User: The target is a TrmB family transcriptional regulator from an unclassified Halorubrum, and the binder is a nanobody.
Target sequence: MHAQNGVSERPPKREAPLTPLPEQLDSHAAKLLYLYLDAVGPATAEELSAALRIRKISLYPLLRHLASRDIVSRDGQTYRV
Starting nanobody: DVQLQESGGGLVQAGGSLRLSCAASGSIDSIPVMGWWRQAPGKEREFVARIFNNGRTDLADSVKGRFTISIDSAENTLALQMNRLKPEDTAVYYCFAFAGGVYWGQGTQVTVSS

Modelled complex:
């Protein structure tokens, strides 16, 4: 249920990384992942898996997707926002 | 929800030491990661240190060798031991915790005078 986001608001072109959320089923997980990286700092997939309680097999596709959209960047084994 | 309260800030001479504490409302041993950020006037916030519930710690390069982060399970507090303080360490220090969300304390002022 996503009554909070109607189509009436125009998605502004202010900040590109916040506009597209093509995977609505993962938006809560993506939000937590972003909040973790923003507040805690750069982290490995292992650290993210433990902190978010998401198994790595589910986490890697999310990280790959967010990286492809320039929401998250990877430097070696670590991810950052 | 986790409530965090910092204490231990103050005025200290350069070369001195100070110990910050952060009291948590829930069991600190159940919090996956906690740490410290700081913000000096007119500057962006800066990562200082973090500690994971498995005991691993990471510190910013600017404080390595001078600061130590630890958890005191008996007192249910996170601590930051700050040694050989420099005027550049002057800032408001914020405790943070990630536990299903991000929680911040109100901050404690540290002022290092020459």
């Amino acid at each position: 249920m996503h009554a909070q986001n109607g189509v009436s608001e125009r998605p502004p072109k202010r900040e590109a990384p916040l506009t597209p959320l093509p995977e609505q089923l993962d938006s809560h997980a993506a939000k937590l992942l972003y909040l973790y990286l923003d507040a805690v700092g750069p982290a490995t997939a292992e650290e993210l898996s433990a902190a978010l309680r998401i198994r790595k097999i589910s986490l890697y596709p999310l990280l790959r997707h967010l990286a492809s959209r320039d929401i998250v960047s990877r430097d070696g084994q670590t991810y950052r926002v | 929800d986790v409530q965090l309260q910092e204490s231990g800030g103050g005025l200290v001479q350069a070369g001195g030491s100070l110990r910050l504490s952060c009291a948590a409302s829930g069991s600190i041993d159940s919090i996956p990661v906690m740490g410290w950020w700081r913000q000096a006037p007119g500057k962006e916030r800066e990562f200082v240190a973090r500690i994971f519930n498995n005991g691993r710690t990471d510190l910013a390069d600017s404080v390595k060798g001078r600061f130590t982060i630890s958890i005191d399970s008996a007192e249910n507090t996170l601590a930051l031991q700050m040694n050989r303080l420099k005027p550049e360490d002057t800032a408001v220090y914020y405790c943070f915790a990630f536990a299903g969300g991000v929680y911040w304390g109100q901050g404690t002022q540290v002022t290092v005078s020459s």
The structures are modelled, and every effect on binding is a computed prediction, not a measurement. The starting design is the current lead. What does F98S do to it?

Expert: Counting straight along the chain, F98 sits in the nanobody's CDR3, where its ring lies against target Y36, V40 and L52. With serine there, computed binding goes down sharply, so the starting design remains the current lead. The mutant has no reliable modelled pose, so its new contacts can't be read. A likely reason is that serine is too small and polar to replace an aromatic ring among nonpolar side chains.

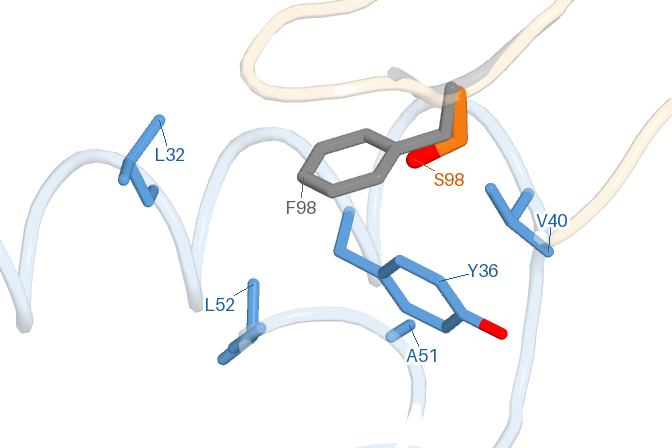
F98S in close-up, with the old side chain gray, the new one orange and target residues including Y36, V40 and L52 blue. The close-ups each come from a single predicted structure, whose polar contacts are dashed; some don't hold up in repeat predictions, and the text doesn't count them.

User: And R56L, in CDR2?

Expert: R56 forms a salt bridge with target E47. The substitution is predicted to weaken binding, and the lead is unchanged. Here too the model gives no dependable pose. Leucine carries no charge, so it can't pair with the glutamate, which probably accounts for at least part of the loss.

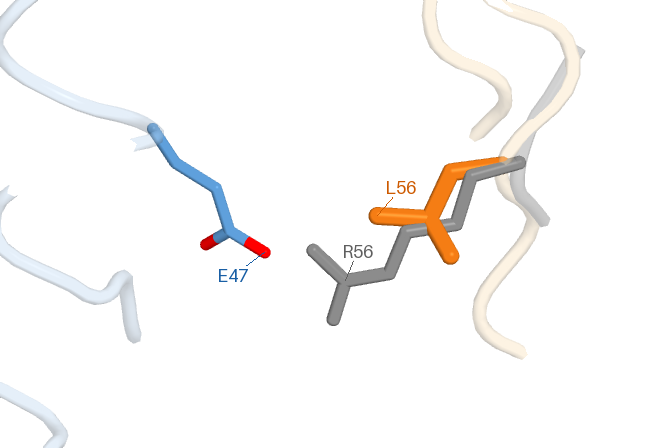
R56L beside target E47.

User: What about two substitutions together, R50L and G100T?

Expert: R50, in CDR2, uses its side chain to hydrogen-bond to the backbone of target V40 and P42. G100, in CDR3, only just reaches target L32. The double mutant is predicted to bind worse, and the starting design stays in front. Its pose is too uncertain to show what replaces those contacts. Leucine's side chain can't hydrogen-bond, which may matter, but the pair doesn't reveal how much G100T contributes.

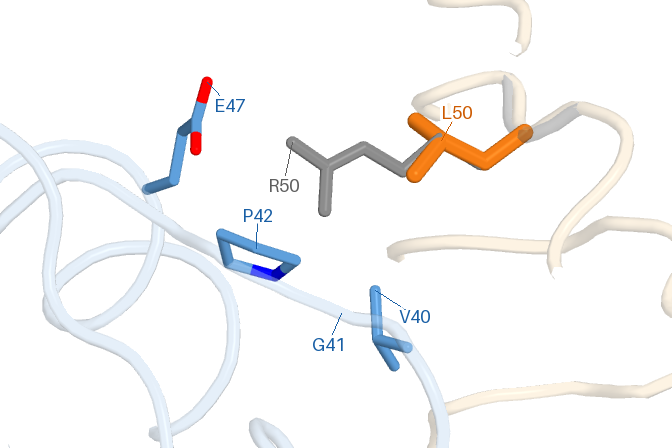
R50L near target V40, G41, P42 and E47.

User: Now a triple mutant: R50M, F96V and V102M.

Expert: R50 has the backbone hydrogen bonds just described. In CDR3, F96 rests on target V40, and V102 on target L35 and A39. Together the three substitutions cause a large drop in computed binding, so the lead holds. No trustworthy pose comes out of the modelling. The triple removes a hydrogen-bonding side chain and an aromatic ring at once, and either loss could hurt; the blame can't be divided from this mutant alone.

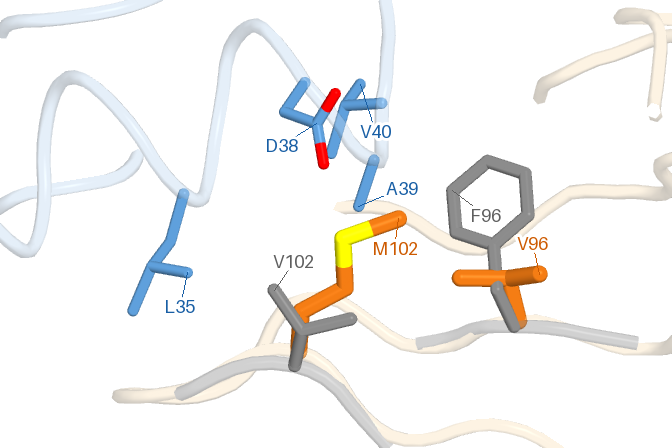
V102M and F96V near target L35, D38, A39 and V40.

User: Then take R50M by itself.

Expert: The residue replaced is the same arginine, bonded to the backbone of target V40 and P42. Alone, R50M is still predicted to bind worse, though the drop is smaller than the triple mutant's. The lead doesn't change. The new side chain can't be placed with confidence, but methionine, like leucine, lacks arginine's charge and its capacity for several hydrogen bonds.

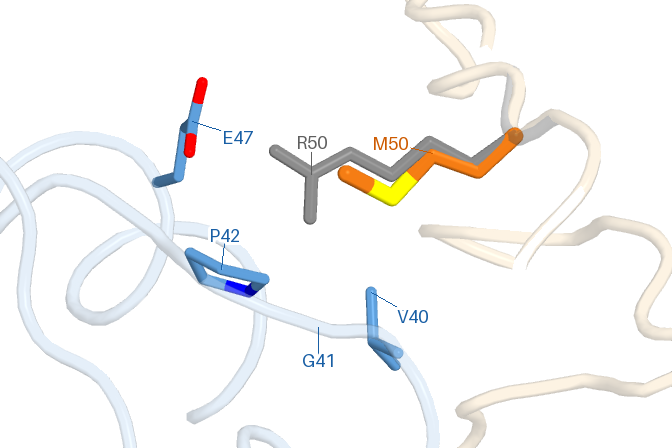
R50M near target V40, G41, P42 and E47.

User: P32N, in CDR1?

Expert: P32 makes no steady contact with the target. Putting asparagine there is predicted to strengthen binding, and the P32N mutant becomes the current lead. N32 now rests on target A51, while the binder's F96 adds contact with target A39. The whole pose shifts, so the gain may come as much from that resettling as from the asparagine itself.

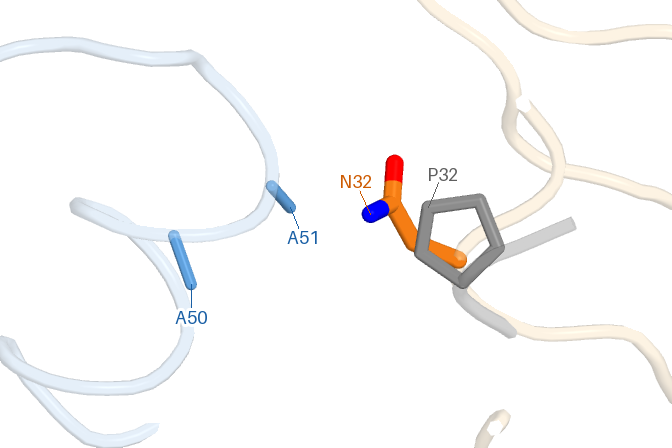
P32N near target A50 and A51.

User: On that new lead, R50T, F96W and F98P together?

Expert: R50 still bonds to the backbone of target V40 and P42. F96 touches target A39 and V40, and F98 now reaches target L32, Y36, V40, A51 and L52. For the triple mutant, computed binding falls a long way, leaving the P32N design as the lead. There is no firm pose to inspect. Proline at 98 gives up the aromatic ring, as serine did, which is one plausible cause, but the other two substitutions could share in it.

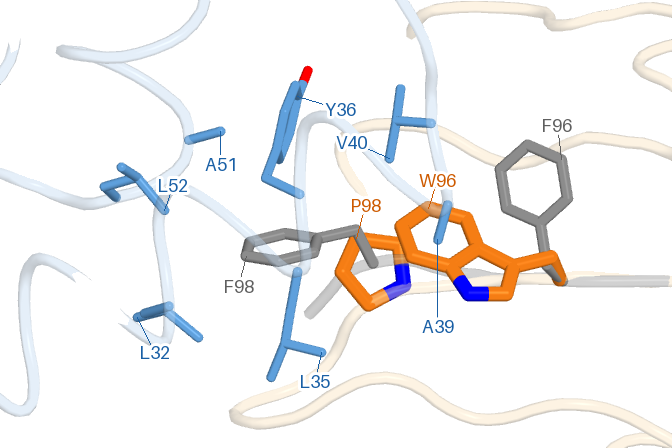
F98P and F96W near target residues including L32, Y36, V40 and L52.

User: What if F98 becomes tryptophan instead, as F98W alone?

Expert: The phenylalanine being replaced has that same broad set of five target contacts. This time computed binding goes up, and F98W joins the lead. W98 keeps L32, Y36, V40 and L52, adds L35, and its side chain hydrogen-bonds to the backbone of A51. In the shifted pose, the binder's N32 loses its packing on A51 and F96 its packing on A39. Tryptophan probably gains by being larger while also able to hydrogen-bond, which phenylalanine's side chain can't do.

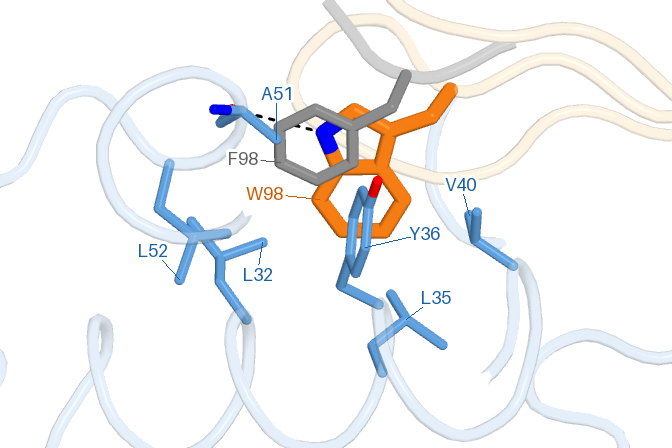
F98W among target L32, L35, Y36, V40, A51 and L52.

User: R50K keeps the positive charge. How does it fare?

Expert: R50 is still hydrogen-bonded to the backbone of V40 and P42 on the target. Despite the conserved charge, the mutant is predicted to bind far worse, and the lead stands. K50 touches V40, bonds to the backbone of P42 and even forms a salt bridge with target E47. But the pose moves: W98 loses its hydrogen bond to A51, and the binder's D58 comes close to E47, negative near negative. Those two changes may outweigh the new salt bridge.

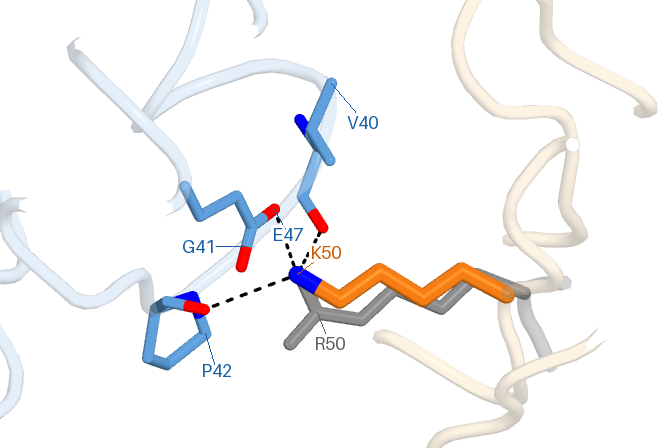
R50K near target V40, G41, P42 and E47.

User: Next, D29A with G100M.

Expert: D29, in CDR1, has no steady target contact, and G100 only grazes target L32. The double mutant is predicted to bind better and takes over as the current lead. A29 still touches nothing steadily, whereas M100 lies against target L52 and R53. Methionine's nonpolar bulk, absent in glycine, may explain the improvement, although D29A was never tried separately and could have a share.

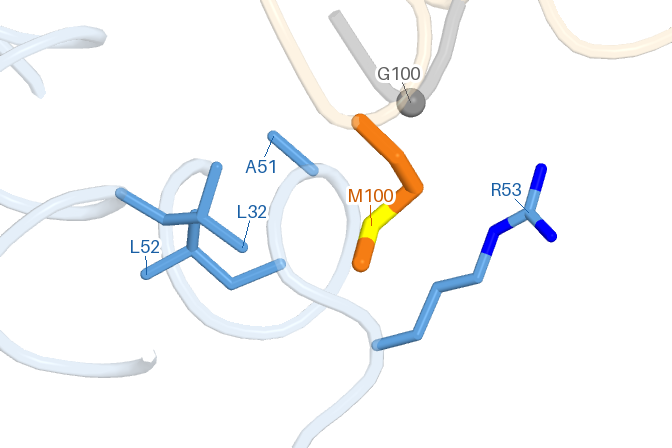
G100M near target L32, A51, L52 and R53.

User: Three at once again: N32Y, R50K and F96L.

Expert: In this lead, N32 lightly touches target A50 and A51, R50 bonds to the backbone of V40 and P42, and F96 rests on V40. The combination is predicted to strengthen binding, so all three substitutions are carried forward. Y32 now covers target Y36, E47, A50 and A51. K50 makes only slight contact, and L96 sits on A39. Elsewhere, the backbone of the binder's S30 bonds to target R53, and W37 trades its contacts with A39 for packing on V40. Tyrosine's large aromatic side chain is a plausible source of the gain, but the three effects aren't separated. R50K did badly in an earlier lead, so its effect may depend on its surroundings.

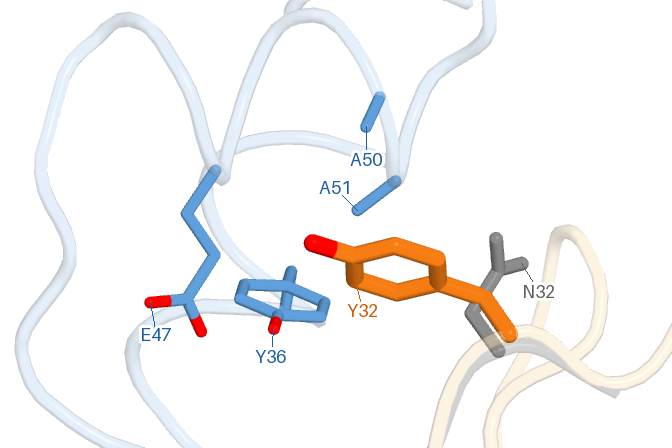
N32Y near target Y36, E47, A50 and A51.

User: Y103L, in CDR3?

Expert: Y103 makes no steady contact with the target. Even so, the mutant is predicted to bind worse, and the lead is kept. L103 doesn't touch the target steadily either, and the pose shifts. The listed contacts don't explain the loss; an indirect effect on the shape of the loop is possible, but nothing here shows it.

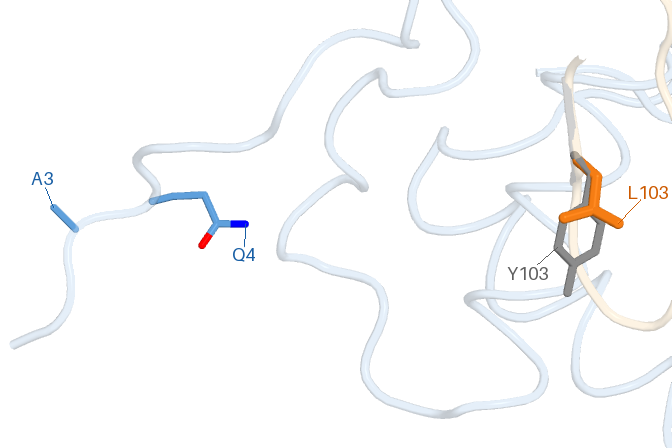
Y103L, with target A3 and Q4 the nearest residues drawn.

User: And Y32H together with G101D?

Expert: Y32 covers target Y36, E47, A50 and A51, while G101, in CDR3, lightly meets L32 and L35. Computed binding goes down, and the lead is retained. H32 keeps only the two alanines, and D101 barely reaches L35, although W98 gains contact with L52. Histidine's smaller ring covers less of the target, and a charged aspartate suits a leucine poorly. Either could contribute.

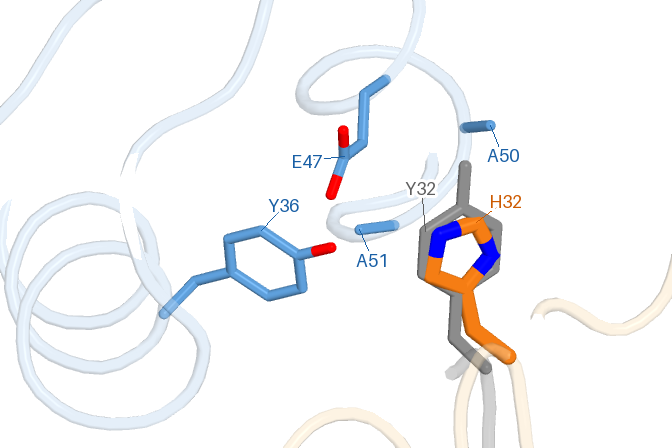
Y32H near target Y36, E47, A50 and A51.

User: S30L, K50S and Y103R?

Expert: S30, in CDR1, bonds to target R53 through its backbone. K50 lightly touches V40, P42 and E47, and Y103 has no steady contact. This triple mutant is predicted to bind far worse, so nothing is carried forward. Its pose can't be relied on. K50S removes a positive charge close to E47, a possible factor, but the three substitutions can't be told apart.

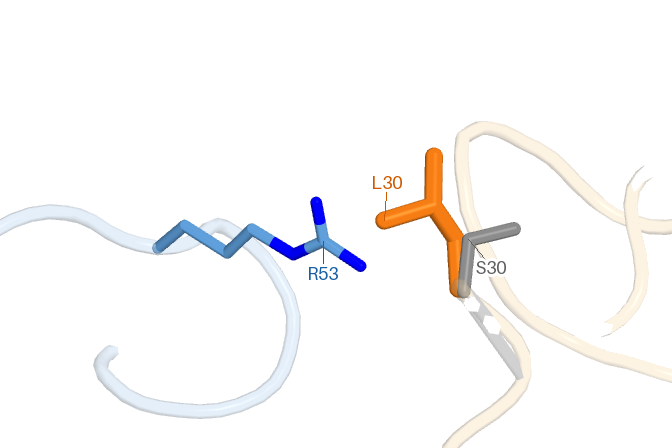
S30L near target R53.

User: F52V, in CDR2?

Expert: F52 packs against target E47. With valine, computed binding drops steeply, and the lead keeps F52. V52 loses steady contact with the target, even as K50 gains a salt bridge with E47 and W98 gains contact with L52. Valine is smaller and has no ring, so it probably can't fill phenylalanine's place, and the extra contacts don't make up for it.

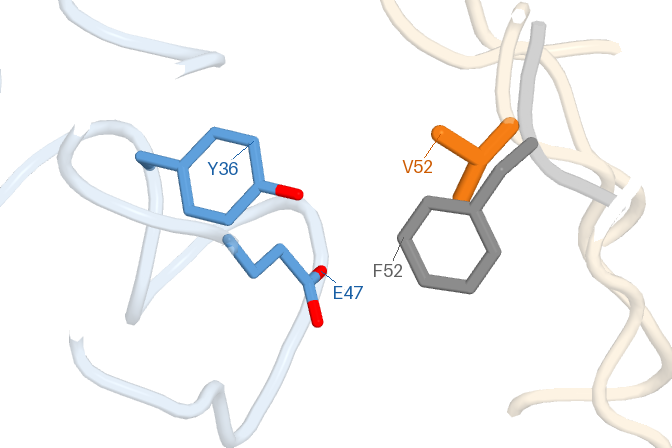
F52V near target Y36 and E47.

User: What happens if position 98 goes back, W98F?

Expert: W98 touches target L32, L35, Y36 and V40 and hydrogen-bonds to the backbone of A51. Reversing it leaves predicted binding about the same, so the lead keeps its tryptophan. F98 touches Y36, V40, A51 and L52, and K50 gains a hydrogen bond to the backbone of V40. Both residues are large and aromatic, which may be why they come out so close here, with K50 perhaps compensating for the lost bond.

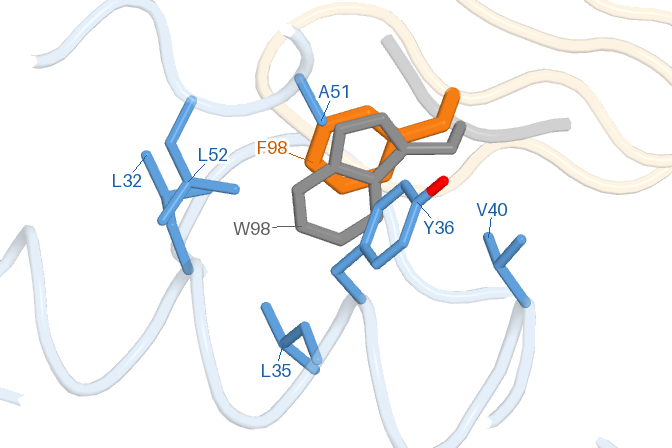
W98F among target L32, L35, Y36, V40, A51 and L52.

User: F52N, then, a polar choice at 52?

Expert: The phenylalanine again starts out packed on target E47. The mutant is predicted to bind worse, though the fall is less severe than with valine, and the lead is unaltered. N52 has no steady target contact, while W98 picks up L52. Asparagine, like valine, lacks the bulk and the ring, which is the likeliest common fault.

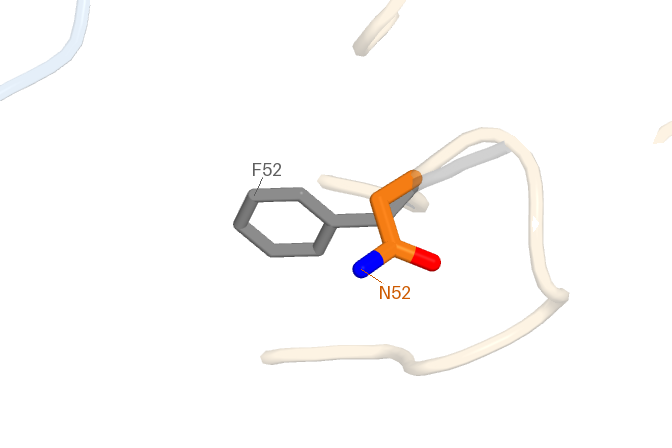
F52N, with no target residue close enough to be drawn.

User: And V102S with Y103F?

Expert: V102 rests on target L35 and A39, and Y103 has no steady contact. The double mutant is predicted to bind about as well as the lead, which therefore stays in place. S102 only brushes L35 and A39, F103 still makes no steady contact, and L96 gains V40. That gain may offset the weaker contact from the smaller, polar serine, but the pair doesn't show each substitution's effect.

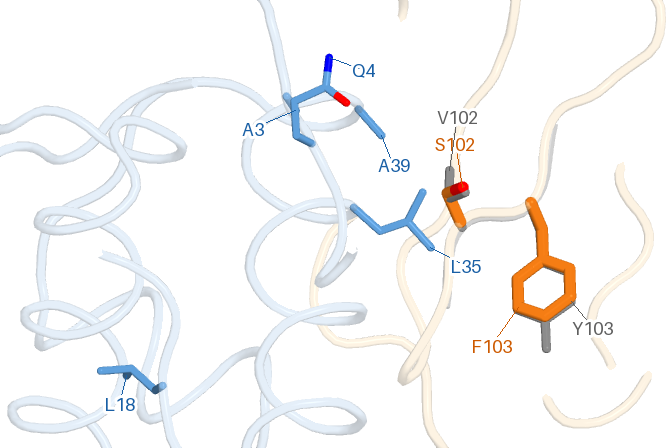
V102S and Y103F near target residues including L35 and A39.

User: Which design comes out best overall?

Expert: The lead carrying D29A, P32Y, R50K, F96L, F98W and G100M. It is predicted to bind far better than the starting design, with a confidently modelled interface.
Best design: DVQLQESGGGLVQAGGSLRLSCAASGSIASIYVMGWWRQAPGKEREFVAKIFNNGRTDLADSVKGRFTISIDSAENTLALQMNRLKPEDTAVYYCLAWAMGVYWGQGTQVTVSS

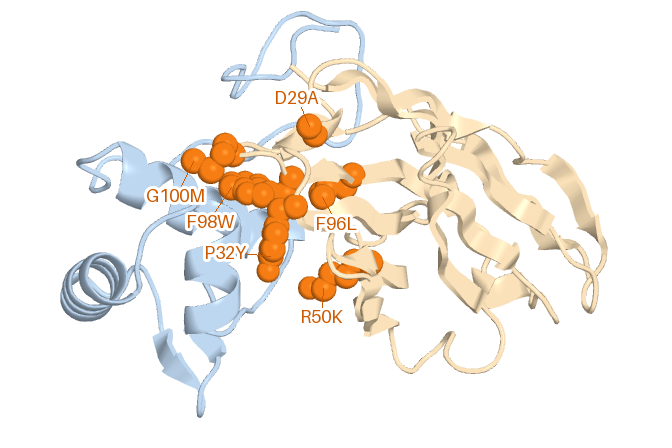
The whole complex, target pale blue and nanobody pale orange, with the changed side chains as orange spheres.

User: So what does this target want from a binder?

Expert: The predictions favor a large aromatic residue at binder position 98, against the nonpolar patch of target L32, L35, Y36 and V40. Tryptophan beat phenylalanine in one lead and only matched it in a later one; serine did badly, as did proline in a combination. They also favor phenylalanine at 52, beside target E47, since both smaller replacements lost contact and predicted binding.

Near the same glutamate, arginine at 56 looks worth keeping for its charge, though only leucine was tried against it. Position 50 depends on context: methionine alone weakened predicted binding, and lysine failed alone but was accepted alongside N32Y and F96L.

Other lessons are more tentative because the substitutions came together. Tyrosine at 32 appears to suit target A50 and A51, and methionine at 100 suits L52 and R53. Leucine at 96 is acceptable in the best design, but its own effect is unknown. Valine at 102 touches L35 and A39, yet serine there, paired with Y103F, cost nothing clear. Y103 deserves care even without target contact, because leucine alone hurt.

What to avoid, on these predictions, is shrinking the aromatic residues at 98 and 52, or removing the positive charge opposite E47. A new salt bridge is no guarantee either: K50 gained one in two mutants that were still predicted to bind far worse.